Side-chain swaps in a minibinder against a DUF1795 domain-containing protein

A methionine on a loop is the most distinctive residue of this site on the target, a DUF1795 domain-containing protein from Micrococcales. Beside the loop lie strands of mixed polar and nonpolar character, a pair of histidines and a helix bearing an arginine. The binder is a helical minibinder of 65 residues. All structures and binding effects here are computed rather than measured, and may be mistaken.

Target sequence: MPSIRYPSTEFPALTGFTVPIPETWQPDPTMGTQFAARPHTPPQGFTPNIIGTVRRAATGALHNQRTELDQRATQLPDYAERGRTETTVDGFPAYHIEYAYRHHGTITIAQMITLVEVSHPHAVDIIQLTATCAGDQTADYWDTFRLMHADLTVQPHG

Starting binder sequence: MQEFLYDIFPNDEDRREFMAAFDRAARYEGRKGVEKVAEEFAKKHNLSEEDIEQIEDFIAVLFPI

A model of the two together, with the target as the first chain:
């Protein structure tokens, strides 16, 4: 009797991914994420954080998500982009962007995003790593965000 | 990052109801879905502008796109 199975060759497990965090940070389980972390002793005001998500999508999803980011950037008040780069993570196509914008009223939000596309025969997994802090916190946290994003690794079999 | 929900929804049943709706919308509807959940619960529970802003900050972290 034939059967189907998840996970299997035809239906692979969602791609795993790993980010080292500083010893001064801790896991912070958060709905809507695969993982999240924040400083153990957060600063006043906005709490800096990093989150990771992965989703299964149709082929071409990285390009589509880059387009959506670009379109959203045109809608963000006082948007200021530090940079964007097409790159790779463990040999997989990746996109990296750093920006800030004015979020409701007086707060500035600064975000660093890395997207990774891991291909399977009929689908892709899109990994998104997002680090966020307030604009006035970038001097204290941005180097840490870059180190965390630079050390992102991918485990294609979960 | 979701500790603020204990202040906004001190009643455990109300908070669990919000979190379940938010999680379902996040999975199946994305940013637009979670914004709708936030709007519906803000009205249902007569949330203050400050409480609504905290939920919107949370959405901005989870759904930058």
């Amino acid at each position: 009797m034939p059967s189907i199975r998840y996970p299997s060759t035809e239906f692979p497990a969602l791609t795993g991914f790993t980010v080292p965090i500083p010893e001064t940070w801790q896991p912070d389980p958060t709905m809507g994420t695969q993982f999240a972390a924040r400083p153990h002793t957060p600063p006043q005001g906005f709490t800096p954080n990093i989150i990771g998500t992965v989703r299964r999508a149709a082929t071409g999803a990285l390009h589509n998500q880059r387009t959506e980011l670009d379109q959203r950037a045109t809608q963000l008040p006082d948007y200021a982009e530090r940079g964007r780069t097409e790159t790779t993570v463990d040999g997989f196509p990746a996109y990296h962007i750093e920006y800030a914008y004015r979020h409701h009223g007086t707060i500035t939000i600064a975000q660093m995003i890395t997207l990774v596309e891991v291909s399977h025969p009929h689908a892709v997994d899109i990994i998104q790593l997002t680090a966020t802090c307030a604009g006035d916190q970038t001097a204290d946290y941005w180097d840490t965000f870059r180190l965390m994003h630079a050390d992102l690794t991918v485990q294609p079999h979960g | 990052m979701q500790e603020f929900l204990y202040d906004i929804f001190p009643n455990d049943e109300d908070r669990r109801e919000f979190m379940a709706a938010f999680d379902r919308a996040a999975r199946y509807e994305g940013r637009k879905g979670v914004e709708k959940v936030a709007e519906e619960f803000a009205k249902k529970h007569n949330l203050s502008e400050e409480d609504i802003e905290q939920i919107e900050d949370f959405i901005a972290v989870l759904f930058p796109i």

Each design is made from, and compared with, the best so far, called the working design. Swaps always refer to binder residues.

1. Engineered into the starting binder, M19F is predicted to preserve binding. In the second helix, both the methionine and its replacement rest against the target's loop methionine, M31. The ring seems to supply equivalent nonpolar surface without finding a new partner, and the swap is not kept.

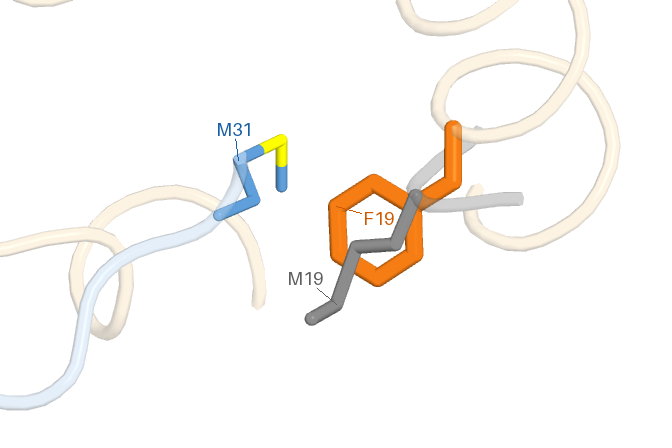
The M19F swap beside target M31, with the old side chain in gray, the new one in orange and target residues in blue. Throughout, dashed lines are the polar contacts of just the one model drawn; some don't hold up in repeat predictions, and the text doesn't count them.

2. Consider E3L, which is predicted to worsen binding. The glutamate, in the first helix, lies near the like charge of target D28, whereas leucine removes that pairing and touches target N49. However, binder M1 loses its backbone hydrogen bond to D28 and its packing against target T30 and N49. Unseating the N-terminus may cost more than relieving the repulsion gains, and E3 stays.

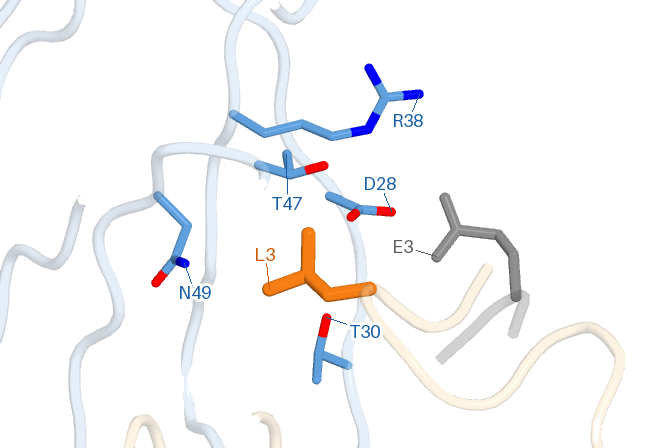
E3L with target D28, T30 and N49, the old binder overlaid on the new pose.

3. The predicted verdict on I65W is a neutral change. The C-terminal isoleucine lies against Q65, E68 and L69 of the target helix. Tryptophan retains L69 but exchanges the others for Q128 on a target strand. The trade appears even, and the working design is unchanged.

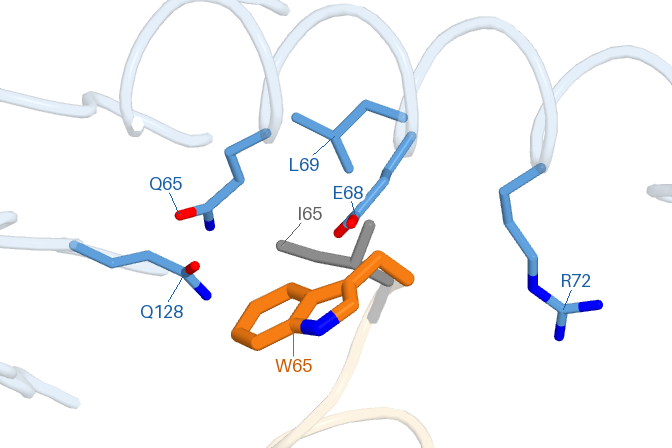
I65W among target Q65, E68, L69, R72 and Q128.

4. For predicted binding, F18R/E56Q is very harmful. Position 18, in the second helix, has no steady target contact with either side chain. In the fourth helix, E56 only grazes target H103, while glutamine hydrogen-bonds to it through the binder backbone and leans on target H104. Binder Q2 gains a bond to the backbone of target P29, but binder F22 and F58 both leave target M31, and F58 also leaves T30. A charge replacing F18 may disturb the binder's nonpolar packing, although the swaps cannot be judged separately. Neither is kept.

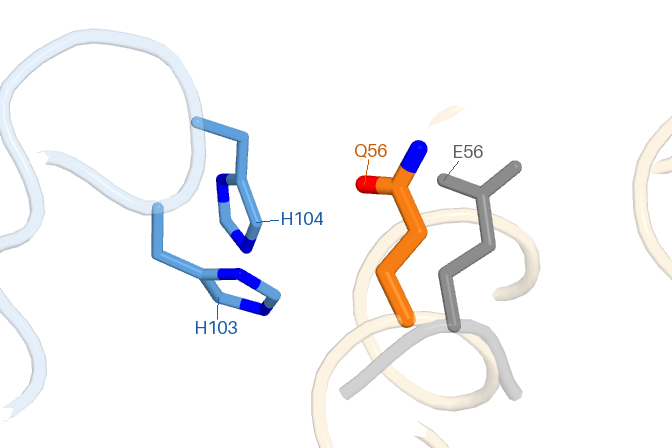
E56Q beside target H103 and H104.

5. Introducing M1T is expected to lower binding. Threonine keeps the backbone hydrogen bond to target D28 and adds a side-chain bond, but gives up methionine's packing against target T30 and N49. Elsewhere, binder L5 and L62 settle against target M31 and I51, respectively, and binder E3 no longer lies close to D28. The loss despite these gains suggests that nonpolar reach matters at the N-terminus, and the swap is dropped.

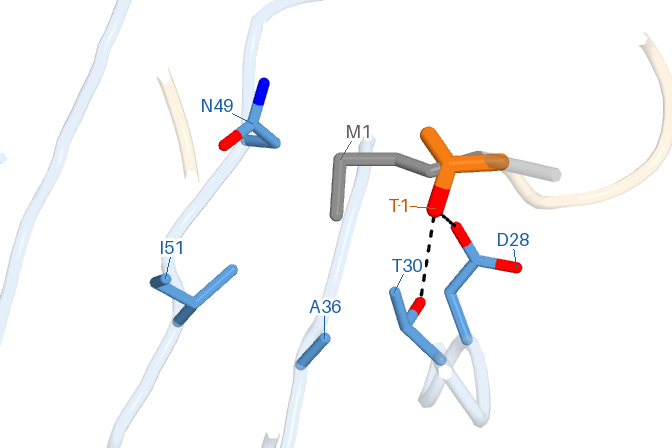
M1T with target D28, T30 and N49.

6. The complex bearing L5F/A60L is predicted to be far looser than that of the working design. In the first helix, phenylalanine packs against target M31, which leucine only brushes. In the fourth, L60 keeps alanine's backbone hydrogen bond to target Q111 and adds contact with target H103 and I109. These added contacts do not explain the loss, and neither swap can be singled out. Both are discarded.

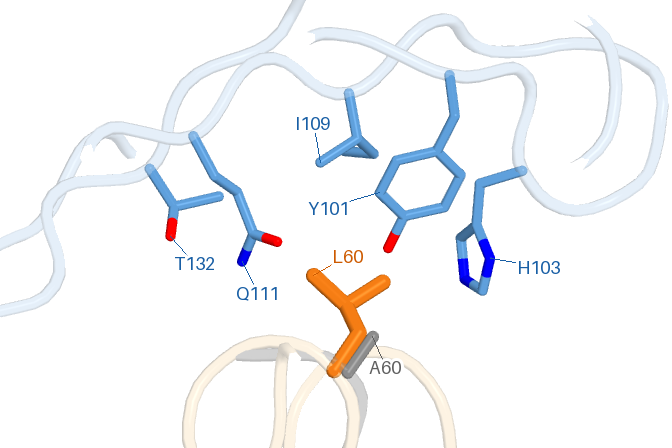
A60L near target H103, I109 and Q111.

7. Engineered into the working design, I65A is predicted to tighten binding. Alanine gives up target Q65 and E68, keeps L69 and now touches Y99, while its backbone hydrogen-bonds to target R72 and Y99. A small side chain plausibly lets the end of the chain reach these polar groups, an opportunity that neither isoleucine nor tryptophan offers. I65A is carried forward.

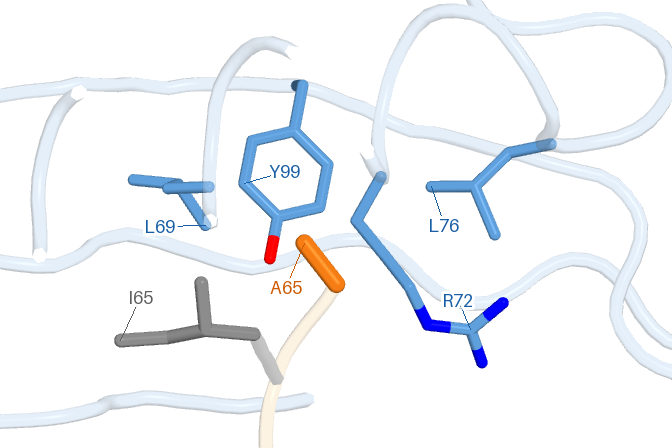
I65A with target L69, R72 and Y99, the old binder overlaid on the new pose.

8. Consider F58Y, which is predicted to worsen binding sharply. This fourth-helix ring packs against target T30 and M31 both before and after the swap. The added hydroxyl hydrogen-bonds to the backbone of M31, while binder Q2 loses its own bond to that backbone. The hydroxyl may therefore just displace an existing partner, at the price of burying a polar group. F58 is retained.

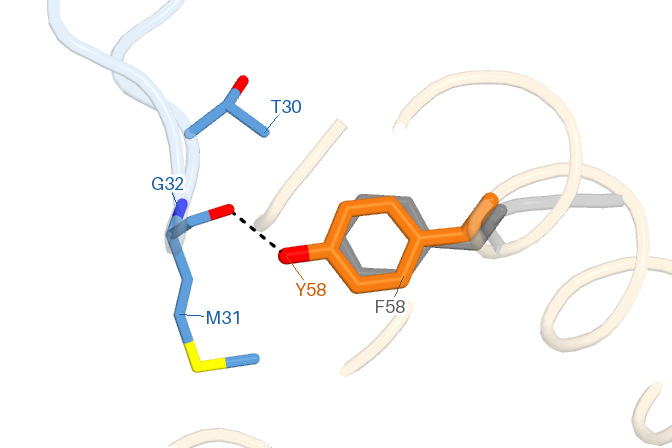
F58Y against target T30, M31 and G32.

9. The predicted verdict on F58N/A65G is a large setback. Asparagine has no steady target contact, so the ring's hold on target T30 and M31 is gone. Glycine keeps the backbone bonds to target R72 and Y99 and adds one to Q111, but loses alanine's packing on L69 and Y99. Binder M1 also leaves target N49. Both swaps remove nonpolar surface, so either could be responsible, and neither is adopted.

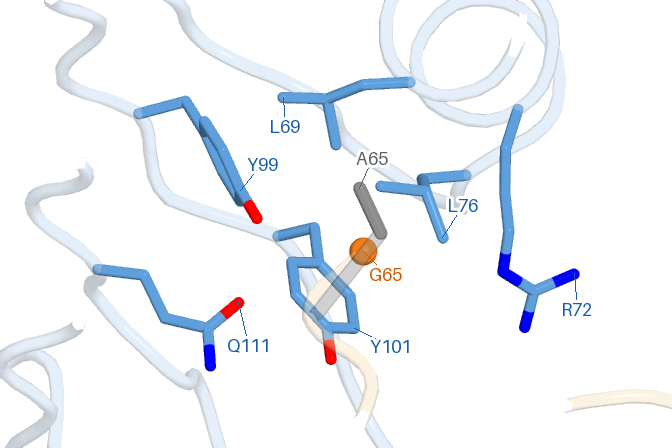
A65G among target L69, R72, Y99 and Q111.

10. For predicted binding, F22R is severely harmful. The phenylalanine, in the second helix, lies against target M31, whereas arginine finds no steady partner on the target. Binder M1 also slips off target T30. A charged side chain is probably a poor substitute for an aromatic face next to methionine's thioether, and F22 stays.

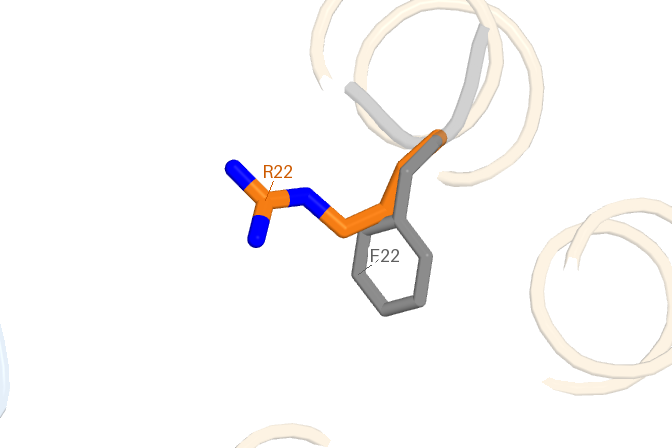
F22R, the old binder overlaid on the new pose, with no target residue near enough to be drawn.

11. Introducing D57E/V61T is expected to lower binding. Both positions belong to the fourth helix. Aspartate touches target F46 and hydrogen-bonds to H103 and H104, but the longer glutamate merely rests against H103. Valine packs against target N49, I51 and T132, which the similarly shaped but polar threonine only skims. Either loss could account for the result, and the pair is rejected.

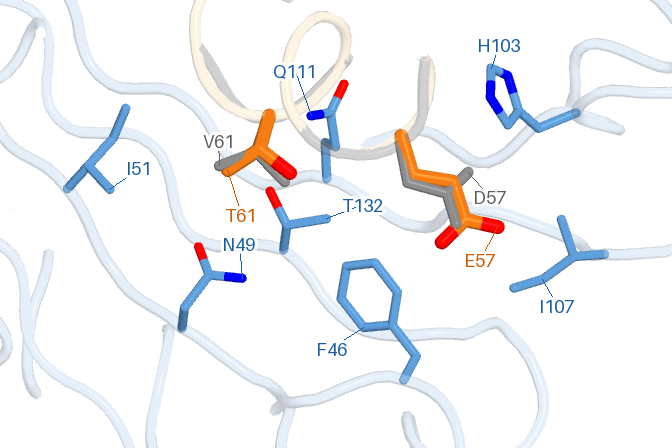
D57E/V61T with target F46, N49, I51, H103 and T132.

12. The complex bearing V61S/A65L is predicted to be looser than that of the working design. Serine replaces valine's packing on the target strands with a hydrogen bond to N49. At the C-terminus, leucine adds packing on target R72 and L76 and keeps the backbone bond to R72, but loses that to Y99. Binder Q2 loses its bond to target M31, and binder R31 moves away from the like charge of target R72. The new contacts apparently fail to repay the lost ones, though the share of each swap is unknown. The working design stands.

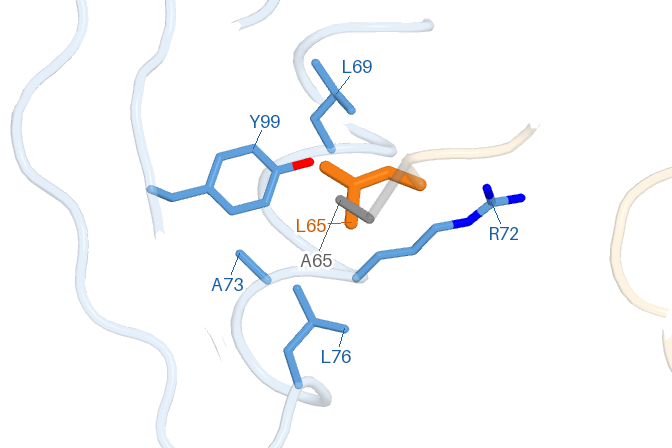
A65L among target L69, R72, L76 and Y99.

13. Engineered into the working design, E3S/A65I is predicted to loosen binding. Position 3 makes no steady target contact here as either glutamate or serine. The restored isoleucine packs against target Q65, L69 and R72 but lacks alanine's backbone bonds to R72 and Y99. Binder M19 also leaves target M31, and binder P64 leaves target T130. Because this reverses design 7, isoleucine is the likelier cause, and the effect of serine remains unresolved. Neither swap is kept.

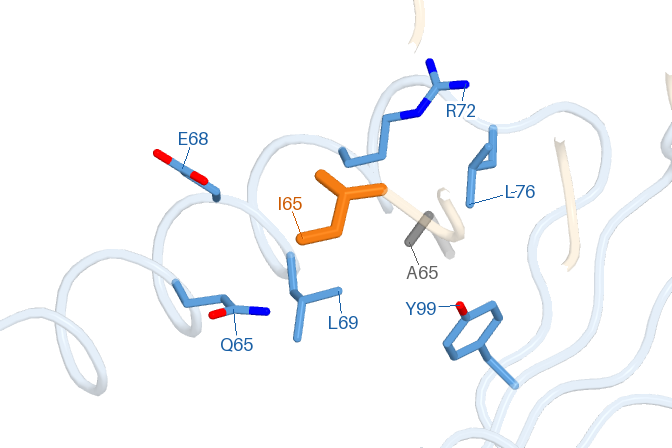
A65I with target Q65, L69, R72 and Y99.

14. Consider M1L, which is predicted to improve binding. Leucine reproduces methionine's backbone bond to target D28 and its packing against T30 and N49, while binder Q2 stops packing on target M31. The contacts alone do not explain the gain. Leucine may fill the same space with less flexibility than methionine, while retaining the reach that threonine lacks. M1L joins I65A in the working design.

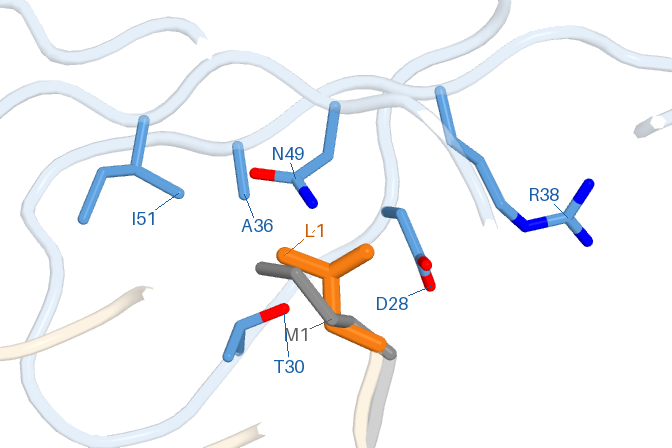
M1L with target D28, T30, N49 and I51.

15. The predicted verdict on A60R/L62V is an improvement. Both swaps lie in the fourth helix. Arginine shows only the backbone bond to target Q111 that alanine already makes, whereas V62 packs against target I51, which leucine only grazes. Binder L1 now reaches I51 too, and binder L5 and F18 close on target M31. In exchange, binder V61 leaves I51, and hydrogen bonds are lost from binder D57 to target H103 and from binder A65 to target Y99. Closer nonpolar packing may outweigh these losses, but neither swap can be credited alone. Both are carried forward.

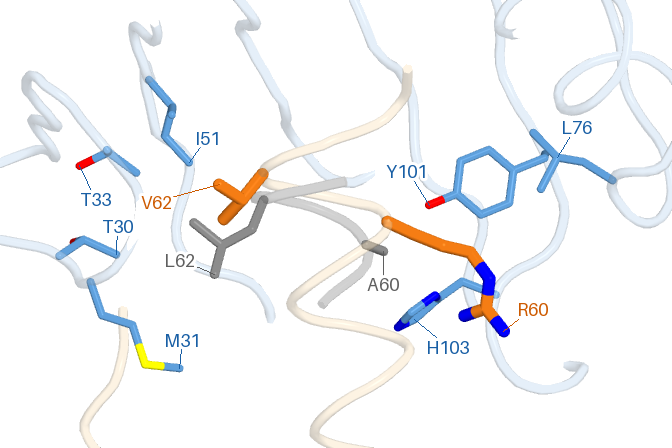
A60R/L62V with target T30, M31, I51, Y101 and H103.

16. For predicted binding, V61I is inconsequential. Valine now packs against target F46 and T132, with its backbone bonded to Q111, and isoleucine does the same. There seems to be room for the extra carbon but no benefit from it, so V61 remains.

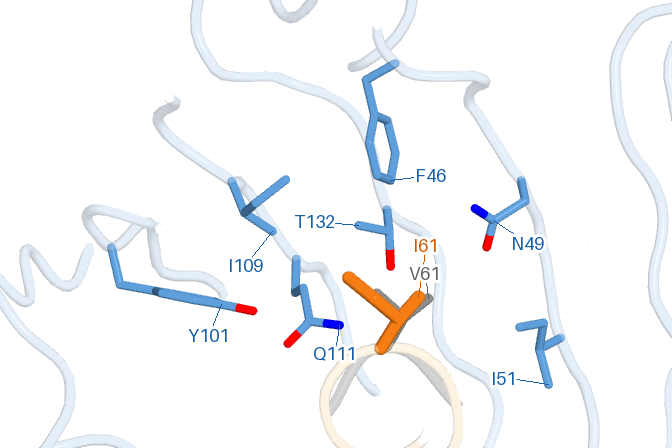
V61I near target F46, Q111 and T132.

17. Introducing M19D/D57S is expected to lower binding. Aspartate at position 19 still touches target M31, as binder Q2 now does again, but it sets a charge against a nonpolar side chain. Serine barely reaches the target histidines, losing D57's packing on both and its hydrogen bond to H104. Either change could be costly, and neither is kept.

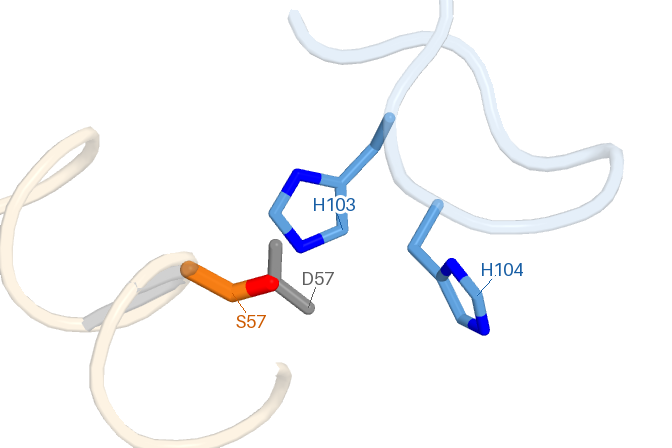
D57S beside target H103 and H104.

The best design overall is design 15, which carries M1L/A60R/L62V/I65A. It is predicted to bind far better than the starting binder, and its interface is modelled with confidence.

Final binder sequence: LQEFLYDIFPNDEDRREFMAAFDRAARYEGRKGVEKVAEEFAKKHNLSEEDIEQIEDFIRVVFPA

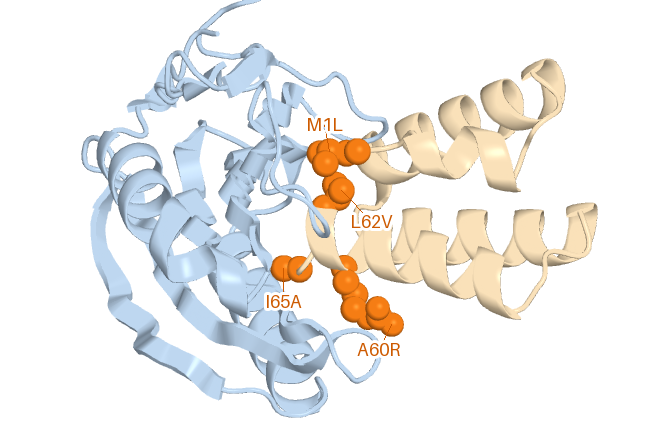
The final complex, with the target in pale blue, the binder in pale orange and side chains that differ from the start as orange spheres.

The predictions favor a nonpolar enclosure for target M31, built from binder L5, F18, M19, F22 and F58, with binder Q2 hydrogen-bonding to the loop backbone. Phenylalanine is preferred at 22 and 58, while 19 accepts methionine or phenylalanine. Binder position 1 does best with leucine, which packs against target T30, N49 and I51 and bonds through its backbone to D28.

Along the binder's fourth helix, the predictions favor aspartate at 57 beside the target histidines and valine or isoleucine at 61 against target F46 and T132, although the other residues at these positions are tested only in paired swaps. R60 and V62, the latter on target I51, are supported only together. At binder position 65, alanine is favored, touching target L69 while its backbone bonds to R72.

The changes to avoid, on these predictions, are charged or polar groups in the enclosure around target M31, a short polar residue at the binder's N-terminus and bulk at its C-terminus. An added contact or a relieved repulsion is a poor guide by itself, especially when it displaces an existing hold on the target loop.